# Refining a helical minibinder against HupG

A tryptophan is the most distinctive residue of this site on HupG, a hydrogenase expression/formation protein from Alphaproteobacteria. It sits near a helix bearing valines and acidic side chains.

Target sequence: MPSALVRALNERAHLPVVDETNIDAFLAPAAGEPDNAVLFFTGDPAQRPEADDVAVVLPELMQVFRGRLRGAVVRRATEDKLKARFNVVVMPSLVVTRRDQPVGVLGKIRDWSEYVEKISAWLSPDVPVMVSSGGPKVEITHAGKEIAR

Starting binder, 75 residues: SREMARTFLRITREAEEKLEKASPSEKLKIVAEALEEFEEAFRYFEKKNPGESRDVKIQYEIFRKYFLEFIIDHL

This is the structural model for those sequences.
């Protein structure tokens, strides 16, 4: 069961909850929506203090990147099915995507400047998508730039 | 940082526990004491991390904002 802080992301900050049935629809931007999203993988309830740290910071990040970034919380029960696709090794993690492809992952709690600097960089359309380590082969099709991580 | 976030959330949870048991006359004192704890923790982390004072202050402000918004429902 998610903590009150994680539930508040959906209930008060209005971030959708995604699972394997709706995540592709969420990642596909509607007309006028930005290409980039952030997915919050919360992790095991026994690790609640670390997930709660990220849950407090995430709404502030959504304000900083308003208009450039859409956010969602991954339903805990499906995180293991999705983690390899998004290169999630540790939880909690924030994964920044461009459409349905990850472009960067921030594991555990980070300092504020690291969140802002890394996410700002990953919103550039020139950033290559990440190669998935545990899913289908992913072609790197962007203009020859290497994945930053 | 992880240590800072955990400290601020601990202060918040401890204040919540006190507020749940408090009479109305006790609530403002509980909030004031929690805010004092927030400032003491901020000063500690500011000294511990002198090259990162901007990040320390921003994180303090984020968690303090969360605390104040949270306790409005308990007053």
């Amino acid at each position: 069961m998610p903590s009150a802080l994680v539930r508040a992301l959906n209930e008060r900050a209005h971030l959708p909850v995604v699972d394997e049935t709706n995540i592709d629809a969420f990642l596909a931007p509607a007309a006028g929506e930005p290409d980039n999203a952030v997915l919050f993988f919360t992790g095991d309830p026994a690790q609640r203090p670390e997930a709660d740290d990220v849950a407090v910071v995430l709404p502030e990040l959504m304000q900083v990147f308003r208009g450039r970034l859409r956010g969602a919380v991954v339903r805990r029960a499906t995180e293991d099915k999705l983690k390899a696709r998004f290169n999630v090794v540790v939880m909690p993690s924030l994964v920044v995507t461009r459409r349905d492809q990850p472009v960067g992952v921030l594991g555990k709690i980070r300092d504020w400047s690291e969140y802002v600097e890394k996410i700002s960089a990953w919103l550039s359309p020139d950033v290559p998508v990440m190669v998935s380590s545990g899913g289908p082969k992913v072609e790197i099709t962007h203009a020859g730039k290497e994945i930053a991580r | 940082s992880r240590e800072m976030a955990r400290t601020f959330l601990r202060i918040t949870r401890e204040a919540e526990e006190k507020l749940e048991k408090a009479s109305p006359s006790e609530k403002l004192k509980i909030v004031a004491e929690a805010l004092e704890e927030f400032e003491e923790a901020f000063r500690y982390f500011e000294k511990k991390n002198p090259g990162e004072s901007r990040d320390v202050k921003i994180q303090y402000e984020i968690f303090r904002k969360y605390f104040l918004e949270f306790i409005i429902d308990h007053l």

The binder's first and third helices faced the site, and each step was compared with the current lead, the best design so far. All structures and effects on binding were computed predictions, not measurements.

## Step 1: L9M

In the binder's first helix, L9 rested against target L5, D52 and D53. With methionine there, the modelled interface improved, making this the current lead. M9 kept target D53 and exchanged the other partners for V56, which its flexible, unbranched chain probably reached more easily.

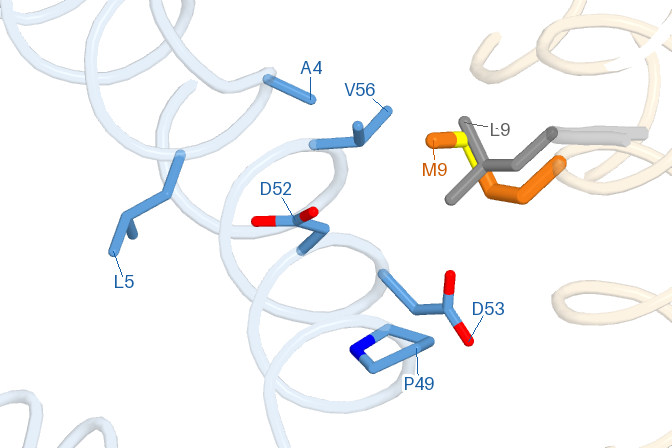
L9M near target D53 and V56, with the old side chain gray, the new one orange and target residues blue. Dashes in these pictures mark polar contacts in a single prediction; the discussion ignores those that don't recur across predictions.

## Step 2: M9Y

Tyrosine next replaced M9, which lay against target D53 and V56. The predicted loss was large, so methionine stayed. No reliable binding pose emerged; a rigid aromatic ring may have been too bulky for a space that accepted leucine and methionine.

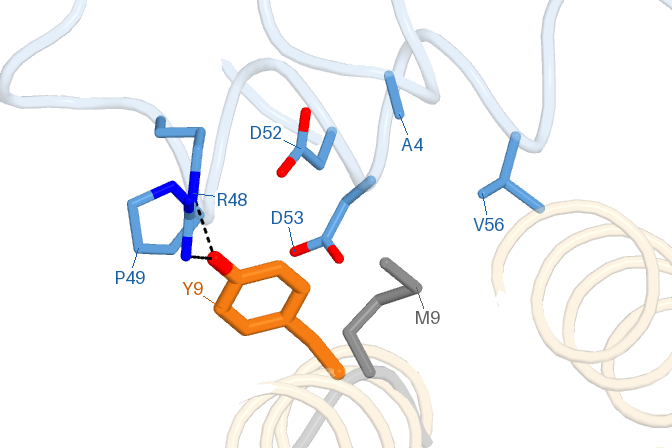
M9Y beside target D52, D53 and V56.

## Step 3: Y66F

Y66, in the third helix, touched target V56. Removing its hydroxyl was computed to be favorable, and the replacement was kept. F66 met both L5 and V56 of the target, while binder F63 gained target D53 and binder F70 gained target L5. A wholly nonpolar ring plausibly suited these greasy neighbors better.

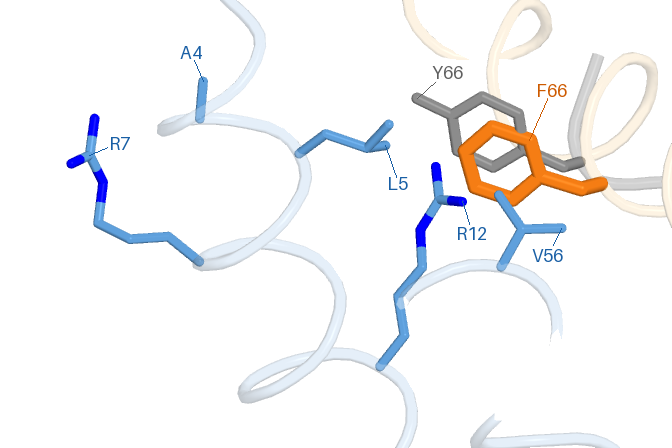
Y66F near target L5 and V56.

## Step 4: R2E+S23P+F70V

Binder R2 formed a salt bridge with target E50 and touched I109, F70 leaned on target L5, and the loop residue S23 had no lasting contact. The combination was a poorer predicted binder and was discarded. The pose moved, V70 met target R7, and E2 put a negative charge beside target E50. Repulsion was a likely contributor, though not separable from the other changes.

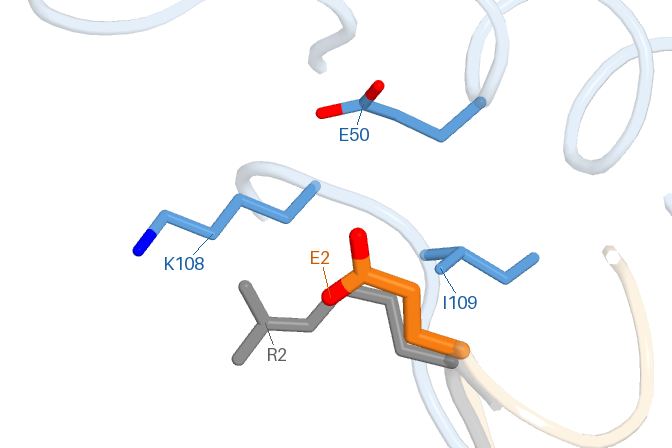
R2E with target E50, K108 and I109.

## Step 5: S1R

The binder's first residue, S1, only grazed target D111. Arginine here was predicted to destabilize the complex, so serine remained. R1 did form a salt bridge with target D111, while binder M9 lost target D53. An added charge pair evidently did not guarantee a better model.

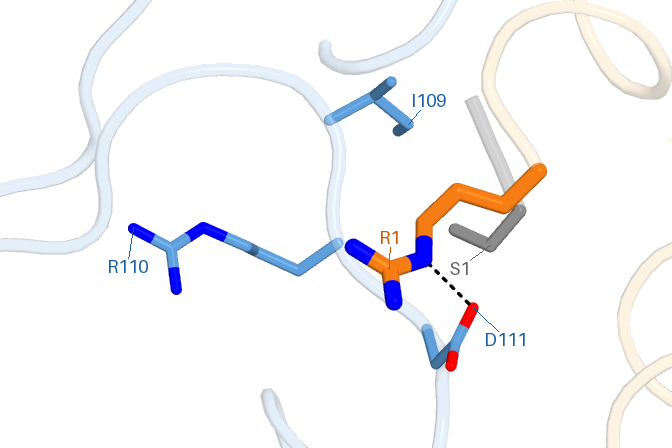
S1R beside target I109, R110 and D111.

## Step 6: R13M

R13, in the first helix, was paired with target D52 through a salt bridge. Methionine brought a predicted gain and joined the current lead. M13 settled on target L5, and binder R6 now bridged to target D53 and engaged P49 through packing and a backbone hydrogen bond. The benefit may have come largely through R6.

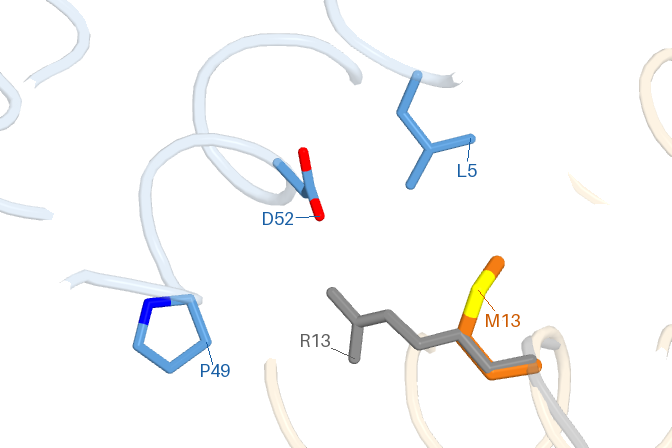
R13M with target L5, P49 and D52.

## Step 7: M13R+F70V+H74Y

Binder M13 and F70 both touched target L5, whereas H74 had no stable partner. The modelled interface deteriorated, and the set was dropped. None of the new side chains held a contact, and binder R6 lost its salt bridge and hydrogen bond. Those losses, with the missing nonpolar packing, could explain the decline.

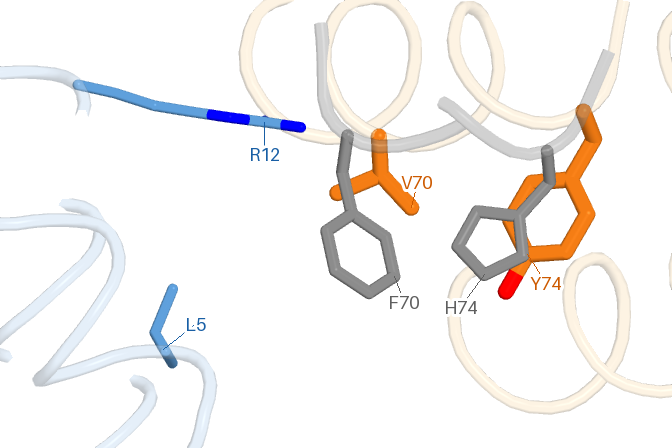
F70V and H74Y with target L5 and R12.

## Step 8: E20M

E20, farther along the first helix, made no sustained contact with the target. Predicted binding was essentially unchanged, and the current lead stood. M20 also found no partner, consistent with a position outside the interface.

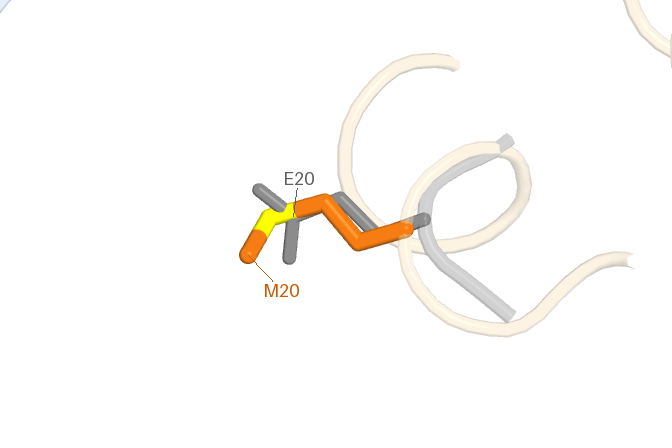
E20M, with no target residue close enough to draw.

## Step 9: E16D+Q59M+H74Y

Binder Q59, in the third helix, brushed target D111 and W112, while E16 and H74 lacked regular contacts. Together the replacements gave a large predicted gain, and all were carried forward. M59 packed against target V57 and W112; binder D16 and Y74 stayed unengaged. The salt bridge to target R12 passed from binder D73 to E69. Methionine filling a hydrophobic gap was the most natural explanation, but it was never tested alone.

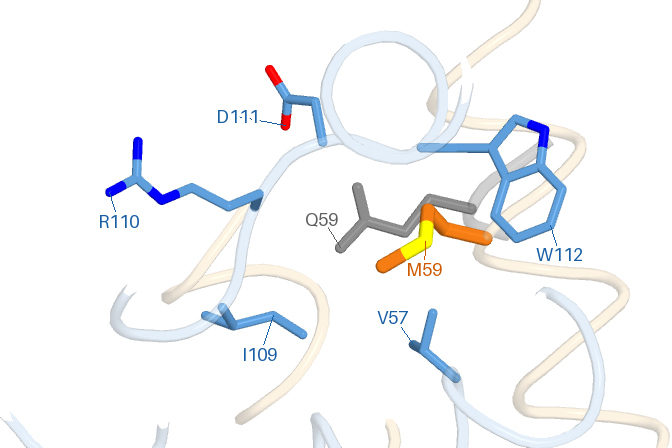
Q59M near target V57, D111 and W112.

## Step 10: S23P

The binder's loop residue S23, which had no target partner, was now replaced on its own. The computed result was neutral, and serine was retained. Proline made no contact either, suggesting that it had mattered little in step 4.

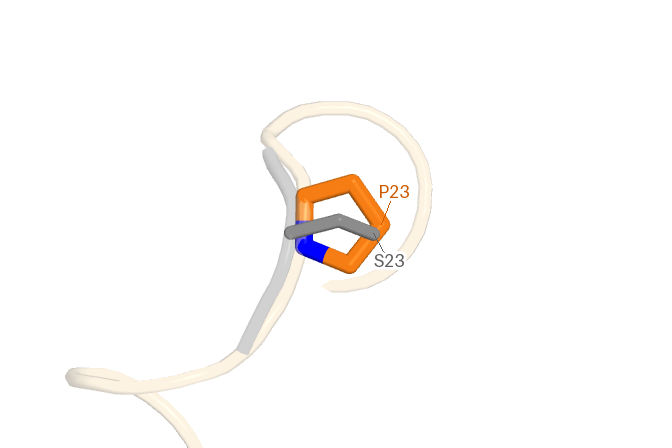
S23P, with no target residue within drawing range.

## Step 11: R6K

Binder R6 lay on target P49, hydrogen-bonded to its backbone and formed a salt bridge with target D53. Lysine was computed to be unfavorable and was not adopted. K6 merely skimmed target D53. Despite the same charge, it probably lacked the reach and broad hydrogen-bonding group that let arginine hold both partners.

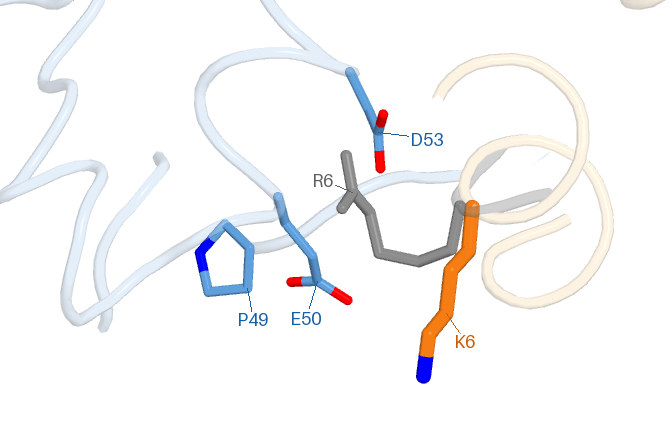
R6K with target P49, E50 and D53.

## Step 12: I58A

I58, in the third helix, rested on target W112. Shortening it made little predicted difference, leaving the current lead in place. A58 still touched the tryptophan, while binder D55 gained packing on target D111 and binder M59 on target I109, perhaps offsetting the lost bulk.

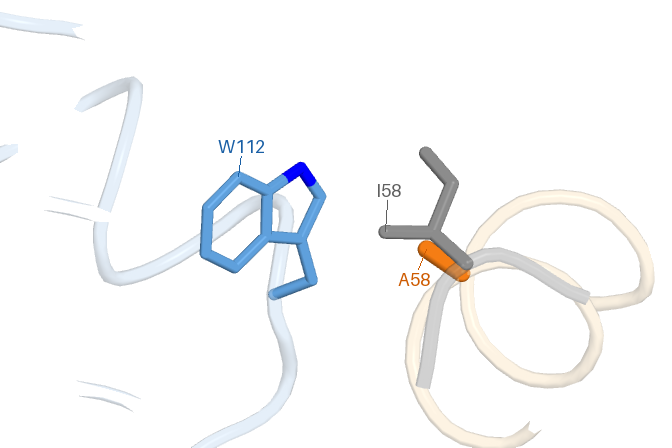
I58A beside target W112.

## Step 13: M13R+L28Q+D73E

In the current lead, none of binder M13, L28 in the second helix, or D73 held a persistent contact. The modelled interface was about as good afterward, and the set was not kept. R13 touched target L5 and bridged to D52, E73 touched target A4 and bridged to R7, and Q28 stayed clear. These added contacts did not explain the flat result, which suggested that M13 was dispensable in this setting.

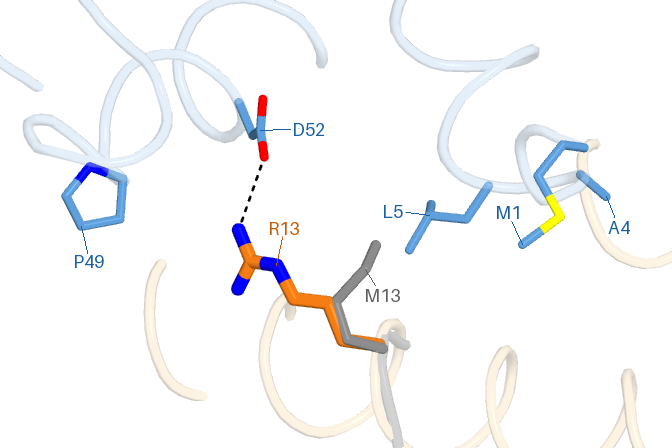
M13R near target L5 and D52.

## Step 14: K65H

From the third helix, K65 formed a salt bridge with target E60. Histidine was predicted to destabilize the complex severely, and lysine stayed. The variant had no dependable pose. Shorter and mostly uncharged at neutral pH, histidine presumably could not maintain the pairing.

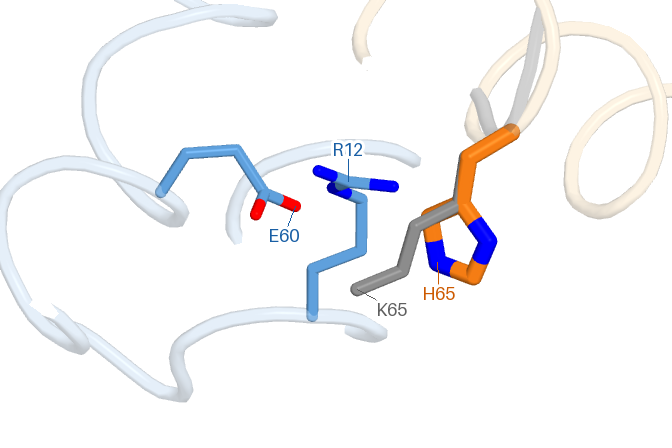
K65H with target R12 and E60, the variant laid onto the earlier design's pose.

## Step 15: D16L

D16, in the first helix, had no settled contact. Leucine produced neither a clear predicted gain nor a loss, so aspartate remained. L16 reached target M1, but packing on a chain end, often a mobile region, may have been worth little.

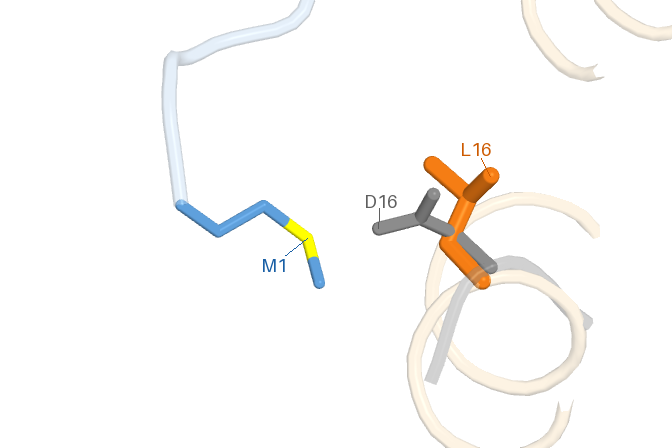
D16L beside target M1.

## Step 16: S1Q+M13I+I71W

By now binder S1 packed against target D111 and hydrogen-bonded to both its side chain and its backbone; M13 and I71 were unengaged. The variant was a poorer predicted binder and was set aside. Q1 kept the packing without the hydrogen bonds, I13 grazed target M1, and W71 grazed target R12. Losing serine's short-range bonds was a plausible but unisolated cause.

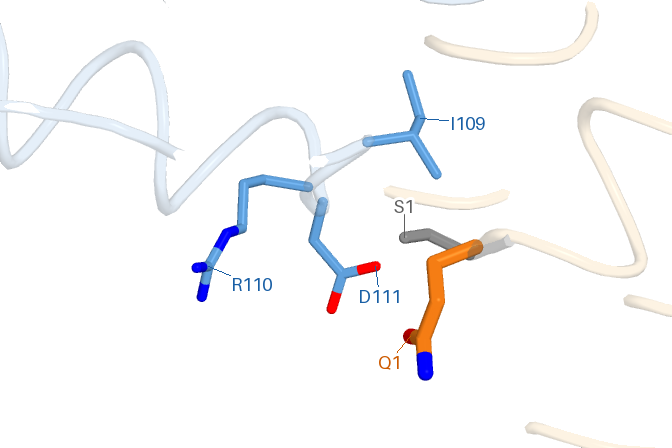
S1Q with target I109, R110 and D111.

## Step 17: F63V

F63, in the third helix, covered target D53, V56 and V57. With valine the modelled interface deteriorated sharply, so phenylalanine was retained. V63 scarcely reached target V56, the binder shifted, and binder M59 came off target W112. The large ring had probably supported the neighboring packing as well as its own.

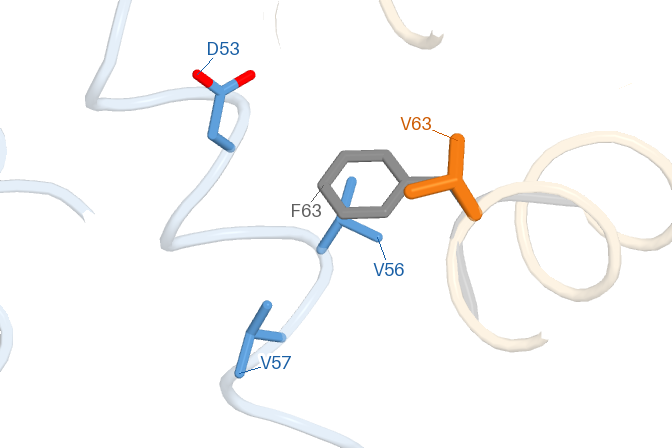
F63V against target D53, V56 and V57.

## Step 18: S1R+R2Y+D73L

Binder S1 was hydrogen-bonded to target D111, R2 engaged target E50 and I109, and D73 had no steady partner. A large predicted loss followed, and the set was rejected. No trustworthy pose was available to inspect, although removing the polar interactions of S1 and R2 together offered a possible reason.

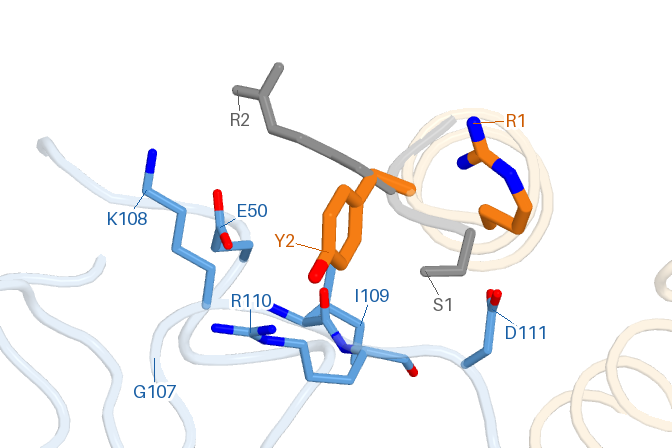
R2Y and S1R near target E50, I109 and D111, the variant laid onto the earlier design's pose.

## What the predictions favor on HupG

The best design came from step 9 and carried L9M+R13M+E16D+Q59M+Y66F+H74Y. It was a far better predicted binder than the start, with a confidently modelled interface.

Final binder: SREMARTFMRITMEADEKLEKASPSEKLKIVAEALEEFEEAFRYFEKKNPGESRDVKIMYEIFRKFFLEFIIDYL

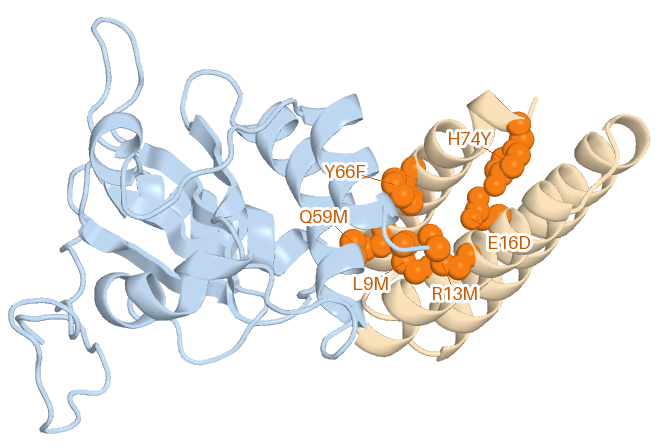
The final complex, with the target pale blue, the binder pale orange and side chains that differ from the start as orange spheres.

The predictions favored a nonpolar core over target V56, V57 and W112: flexible methionine at binder position 9 and probably 59, I62 alongside, and phenylalanine at 63 and 66. Binder position 58 tolerated a smaller side chain.

Around that core, the models favored long, basic binder residues facing the target's acids: R2 at E50, R6 at D53 and K65 at E60. Binder S1 and D55 hydrogen-bonded to target D111 and S113, respectively, and binder E69 paired with target R12.

The predictions argued against tyrosine at binder position 9, a small residue at 63, lysine at 6, histidine at 65 and arginine at 1. An acid at 2 and valine at 70 were also suspect, though tried only in combinations. Extra salt bridges and peripheral contacts did not reliably improve predicted binding.